Designing a nanobody against a Lentilactobacillus diolivorans helix-turn-helix protein

The site on this HTH cro/C1-type domain-containing protein posed a mixed chemical problem. A helix interspersed charged side chains with small and hydrophobic ones, and beside it a strand offered backbone hydrogen bonds. A binder had to accommodate both surfaces at once. All structures and outcomes here came from computer modelling, and none was measured.

Target sequence: MDITMSETTDMINELSREDPQFAKGIQHYRQQYRCADAIEKLRKRAKLTQTQLGDLVGAPQSAVARWERGDANITMKTLEKIAEATHTQLDIKFVKDNE

Starting nanobody: DVQLVESGGGLVQAGGSLGLSCAASGTFFDDGELGWYRQAPGKQREMVATSLNIFFTAYADSAKGRFTISRDNAKNTVYLQMNSLKPEDTAVYYCNYAVEPVPGTVYDYWGQGTQVTVSS

Co-folded model of the target and the binder:
């Protein structure tokens, strides 16, 4: 029997209310995944391959692939280069605990 | 399927403000990308502002500091507040919802567009 995305979300929210350390861990994981997700979306909207983005920001294709998988932390300097390469300005929202 | 309906377009003087909204009929995935694009006559459609996810928002260079995107997932609605409008902002504005529920398969949904005209 498969657990739906809604049921998984409800379980995570319940655990987060009961355990502050679990809540912090989930928040950090979501932040790292969201960064990887944002990079991939920016690259694709700019119609760049991973190699082309890498060339623009001074990184090999393998590094871009790792960023987009969430396998490595990315620096703010590299995010700025990606924003510049995709002709965008990024806003990063830090959500307050009660939001 | 998701259907998107924009509203709030119209005629406004340069320097003025206008708020756009886009209501969706259907379910947003939490990881869905919600954005505003525009197409001026004789030009290609271009991104204006996109909520890539709840932590990252991308603005075109021409829009940063003047335009603000926001999303209300409870109402399945995304907004674009446009301030300090210029005649070059004249375009049809489109709402976009993009989602990849299965890896490798992206669904793009577009609204019908709403006209924004900024007079000099």

Numbering runs sequentially along each chain, not by an antibody scheme. Initially, the binder's CDR2 paired with the target's strand from Q89 to K93 and leaned on the helix, while the binder's D31 and E33 formed salt bridges with target R34 and R45. Each mutant was built from, and compared with, the best binder so far, the incumbent.

1. With E33Y in CDR1 and N53R in CDR2, predicted affinity fell. The glutamate had paired with target R45, and the asparagine had hydrogen-bonded to target D37 and the R34 backbone. The mutant could not be placed reliably, but losing an acid and adding a base plausibly suited this arginine-bearing helix poorly.

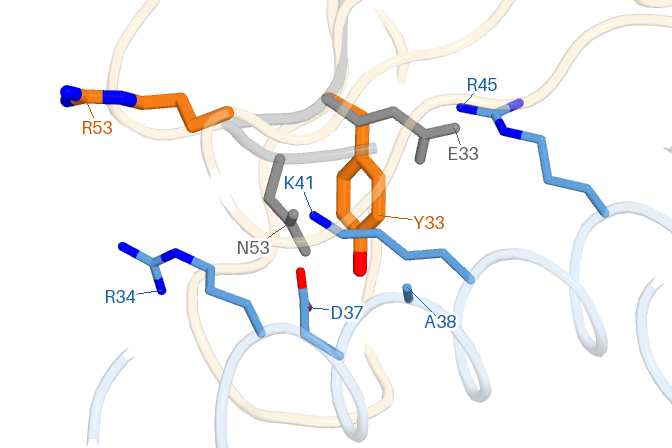
E33Y and N53R overlaid on the earlier pose near target R34, D37, K41 and R45, with old side chains gray, new ones orange and target residues blue. Each close-up shows one of several predicted models, with close polar atoms joined by dashes; the text follows the consensus of the predictions, so the two can differ.

2. L52F in CDR2 and D108Y in CDR3 together ranked far worse. The leucine had nestled against target A38, K41 and L42, whereas the aspartate only grazed target R45. No dependable pose emerged. A ring may have crowded the leucine's niche, though neither mutation was tested alone.

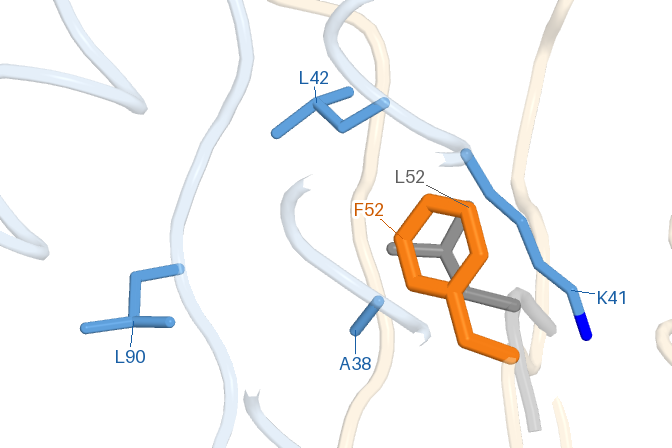
L52F beside target A38, K41, L42 and L90.

3. E100K, in CDR3, weakened predicted binding. It replaced a potential repulsion from target E40 with a salt bridge, but the binder's D31 lost its backbone hydrogen bond to target K41, and framework Y37 stopped resting against target R45. Those losses may have outweighed the new charge pair.

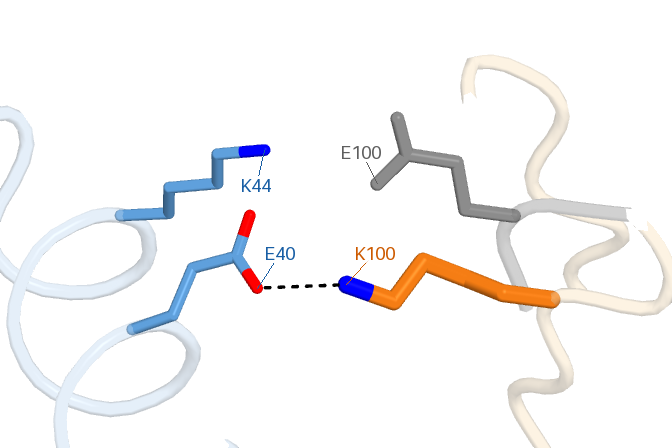
E100K with target E40 and K44.

4. The mutant carrying E33D and F56W was expected to be a much weaker binder. The acid facing target R45 became shorter, and the CDR2 ring seated among target R34, C35, A38 and I92 grew larger. Tryptophan may not have fitted, but the pose was too uncertain to show this.

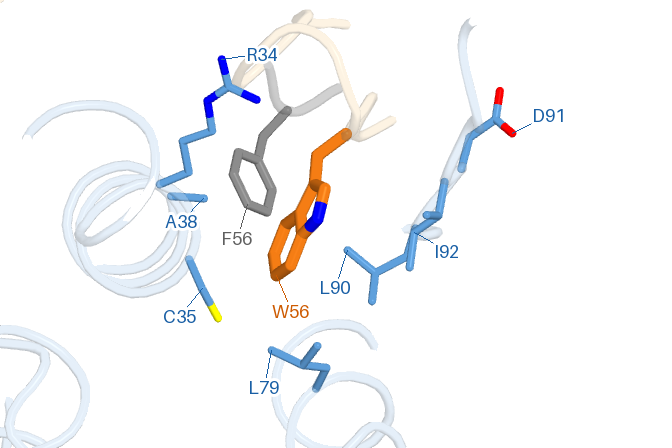
F56W among target R34, C35, A38 and I92.

5. Predicted affinity dropped sharply with L52Q and F56R. Both original side chains had covered the helix around target A38. The new geometry was unresolved, though burying polar or charged groups against such a nonpolar patch is usually costly.

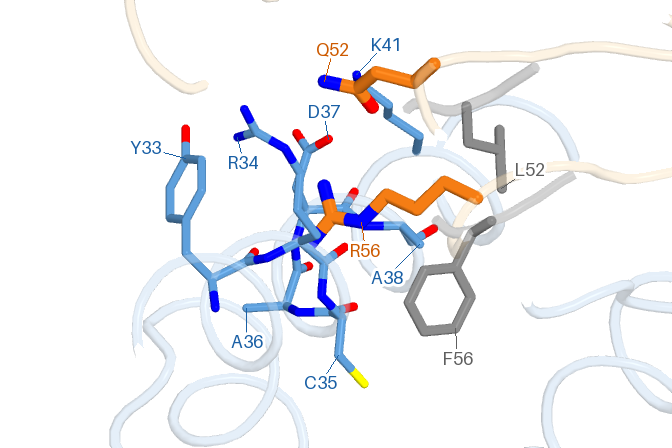
F56R and L52Q superimposed on the earlier pose near target R34, C35, A38 and K41.

6. Y59T, in CDR2, ranked better and became the incumbent. The backbone hydrogen bond to target Q89 survived, while the ring's contact with target D91 disappeared. Elsewhere, binder E100 gained a salt bridge to target K44. Threonine's branched side chain favors strand conformations, which may have helped the pairing.

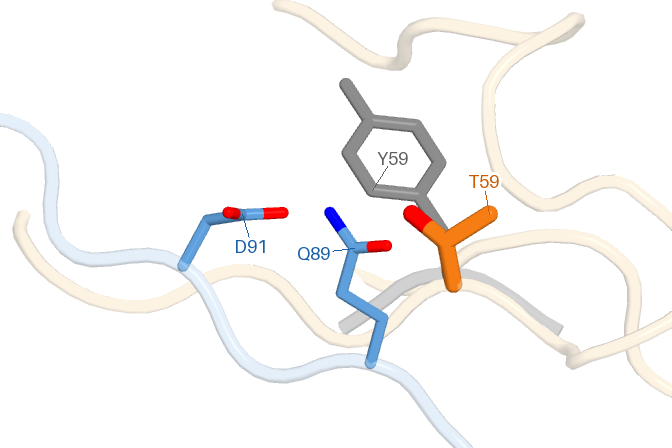
Y59T next to target Q89 and D91.

7. F55A, also in CDR2, strengthened predicted binding and was carried forward. Alanine gave up the ring's contacts with target Q31 and V95 but still touched target R34 and kept the backbone bond to K93. Binder D31 also no longer sat near the similarly charged target D37, perhaps relieving some repulsion.

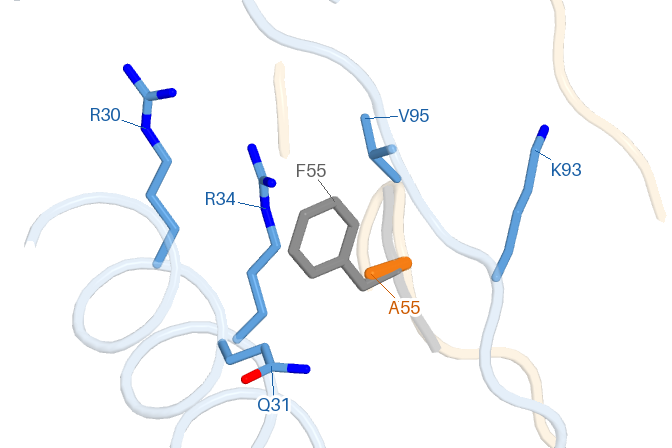
F55A with target Q31, R34, K93 and V95.

8. Combining T59L with N96Q in CDR3 made predicted binding much weaker. Leucine preserved the backbone bond to target Q89, but the longer glutamine lost asparagine's hydrogen bond to target R45. Either that loss or the removal of threonine could have mattered.

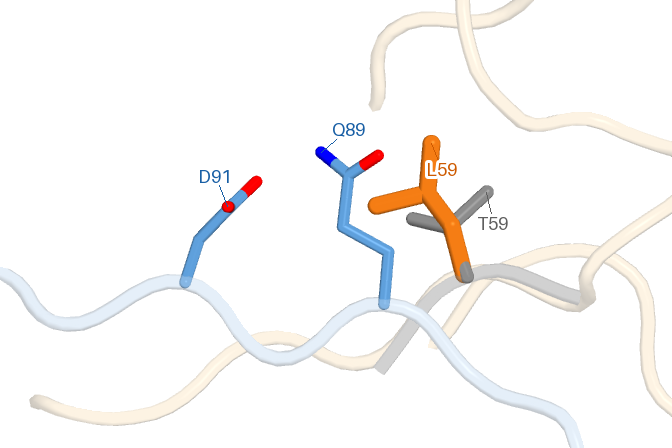
T59L alongside target Q89 and D91.

9. I54R and A58P, both in CDR2, ranked far worse. The isoleucine had lain against target R34 and V95, and the alanine against target T88. Modelling gave no trustworthy complex. Arginine might have been repelled by R34, and proline, lacking a backbone NH, might have distorted the pairing strand.

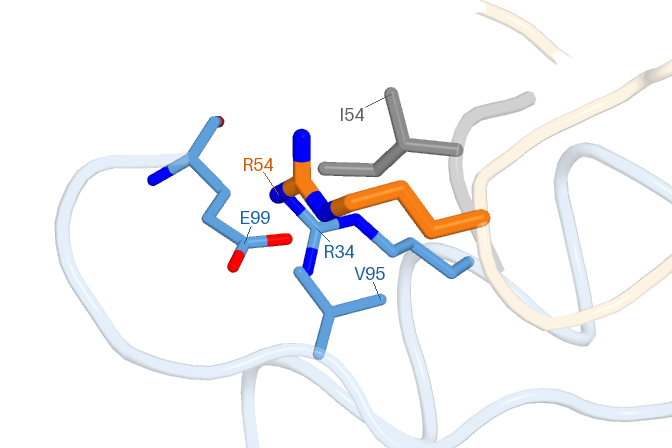
I54R placed on the earlier pose near target R34, V95 and E99.

10. A58M alone lowered predicted affinity. Methionine reached beyond target T88 to L42 and R45, but binder Y37 lost its hydrogen bond to that arginine, and framework D61 lost its backbone bond to target H87. The added bulk seemed to displace useful polar contacts.

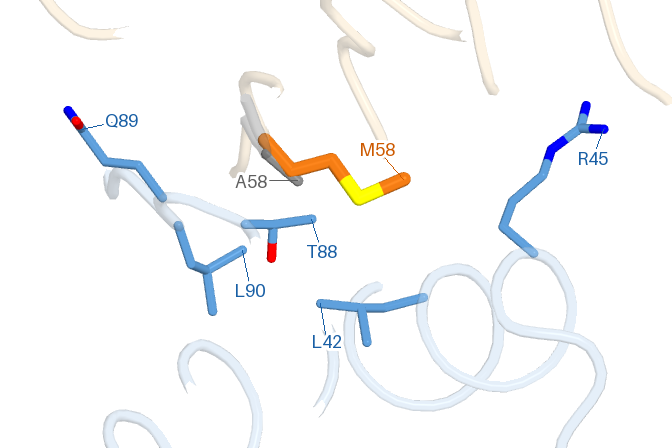
A58M amid target L42, R45 and T88.

11. T57L, in CDR2, left the ranking about the same, and the incumbent stayed. Leucine kept the backbone bond to target D91 and added contact with K93. Possibly offsetting this, binder A58 parted from target T88, and binder D108 lost a salt bridge to target R45.

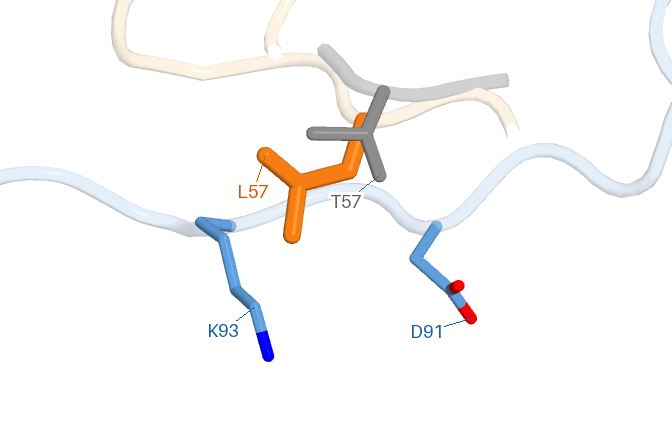
T57L beside target D91 and K93.

12. With T59Y and the CDR3 mutation A98R, predicted affinity rose, giving a new incumbent. Tyrosine again covered target D91, and binder D61 gained a hydrogen bond to target Q89. However, the arginine brought positive charge near target R45, which alanine had merely brushed, and binder D31 lost its salt bridge to target R34. The contacts did not clearly explain the gain.

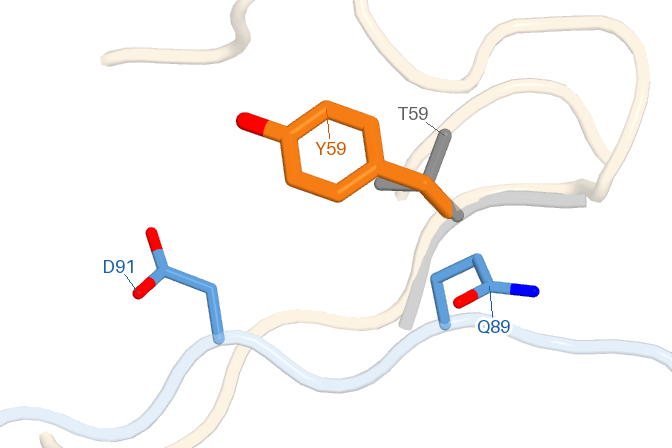
T59Y near target Q89 and D91.

13. T57L on this new background made little difference to predicted binding and was not retained. Leucine held the backbone bond and lay against both target D91 and K93, while binder Y37 lost its hydrogen bond to target R45. Extra side-chain contact here again brought no net benefit.

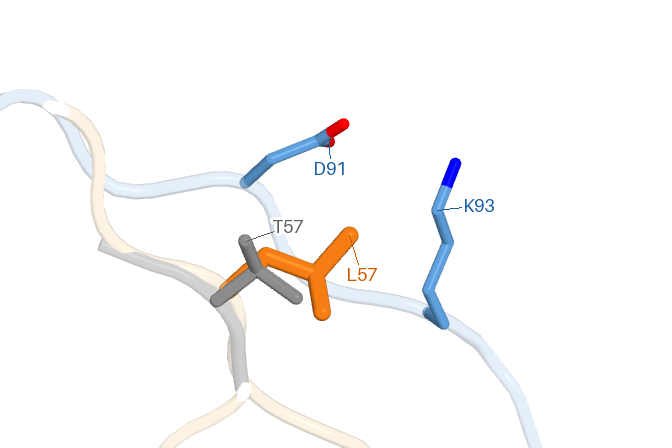
T57L with target D91 and K93.

14. Y59N ranked worse. The backbone bond to target Q89 persisted, but the contact with target D91 went, as did framework K64's contact with Q89. Binder D31 regained its salt bridge to target R34, to no overall advantage. Asparagine offered neither tyrosine's broad surface nor threonine's strand preference, a possible explanation.

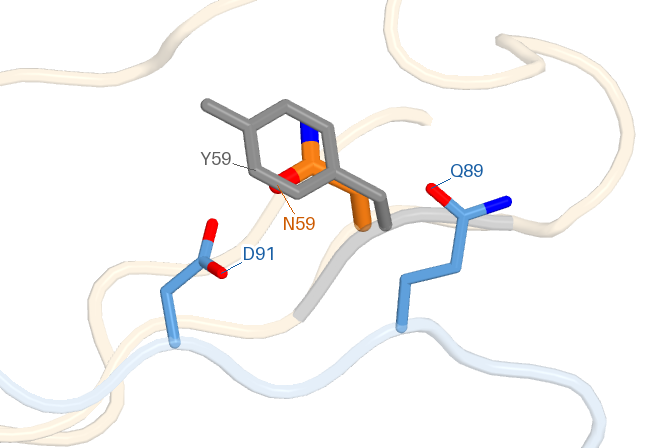
Y59N facing target Q89 and D91.

15. I54E with A58N was expected to be a far weaker binder. An acid replaced the hydrophobic contact with target R34 and V95, and an amide entered the spot where alanine lightly met target L42, T88, Q89 and L90. Either may have been too polar, although no reliable pose was found.

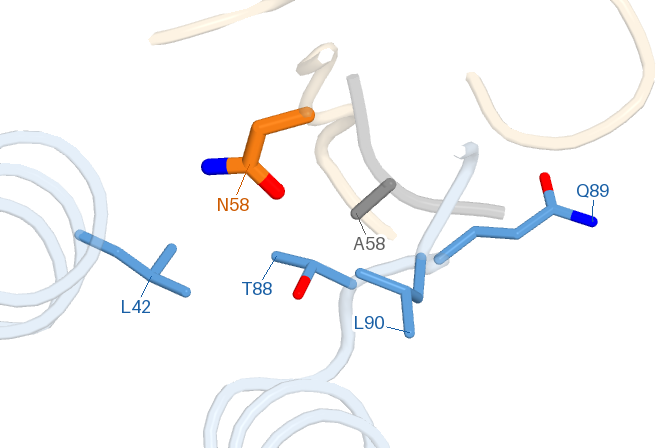
A58N near target L42, T88, Q89 and L90.

16. E33D with Y59T raised predicted affinity, and this mutant became the incumbent. Aspartate kept the salt bridge to target R45 and added contact with K41, while threonine left target D91 but held the backbone bond to Q89. Binder D31 paired with target R34 again, and binder F56 reached target L90. The mutations' shares could not be separated, but aspartate's tolerance here suggested that F56W had been the problem in mutant 4.

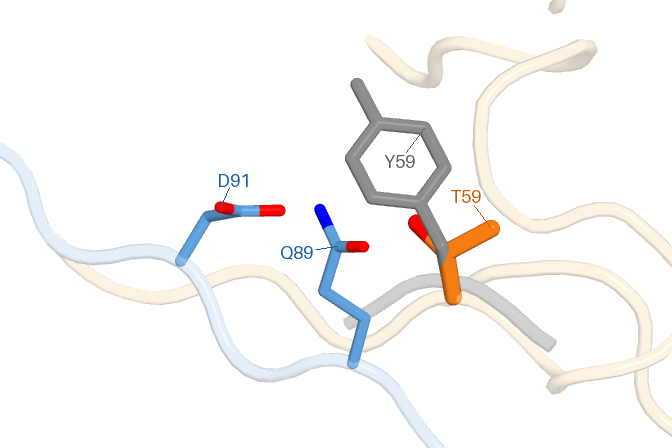
Y59T alongside target Q89 and D91.

That mutant was the overall best. Carrying E33D, F55A, Y59T and A98R, it ranked far better than the start and had a confidently modelled interface.

Final nanobody: DVQLVESGGGLVQAGGSLGLSCAASGTFFDDGDLGWYRQAPGKQREMVATSLNIAFTATADSAKGRFTISRDNAKNTVYLQMNSLKPEDTAVYYCNYRVEPVPGTVYDYWGQGTQVTVSS

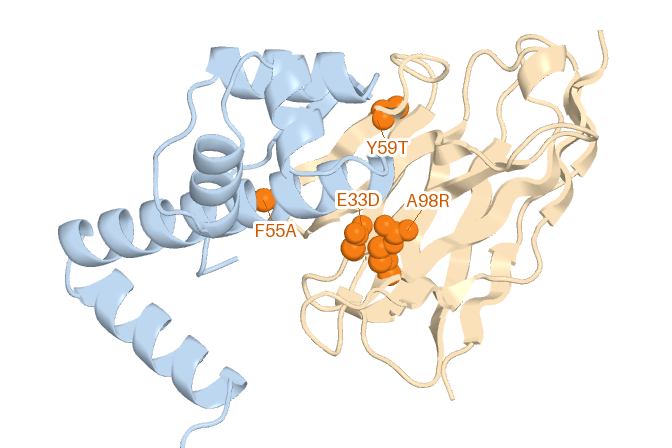
The final complex, with the target pale blue, the binder pale orange and side chains differing from the start as orange spheres.

For this target, the predictions favored backbone pairing from binder positions 55, 57 and 59 to target K93, D91 and Q89. Alanine outdid phenylalanine at 55, threonine outdid tyrosine at 59 when changed alone, and leucine added nothing at 57. The best designs kept the hydrophobic L52, I54 and F56 against the target, with a small alanine at 58. Around that core, acids at binder 31, 33 and 100 met target R34, R45 and K44, while binder N53 hydrogen-bonded to target D37, and binder Y37 and N96 to target R45.

The predictions disfavored methionine at binder 58, asparagine at 59 and lysine at 100. They also argued against larger rings at 52 or 56 and polar replacements in the hydrophobic core, although that evidence came only from paired mutations.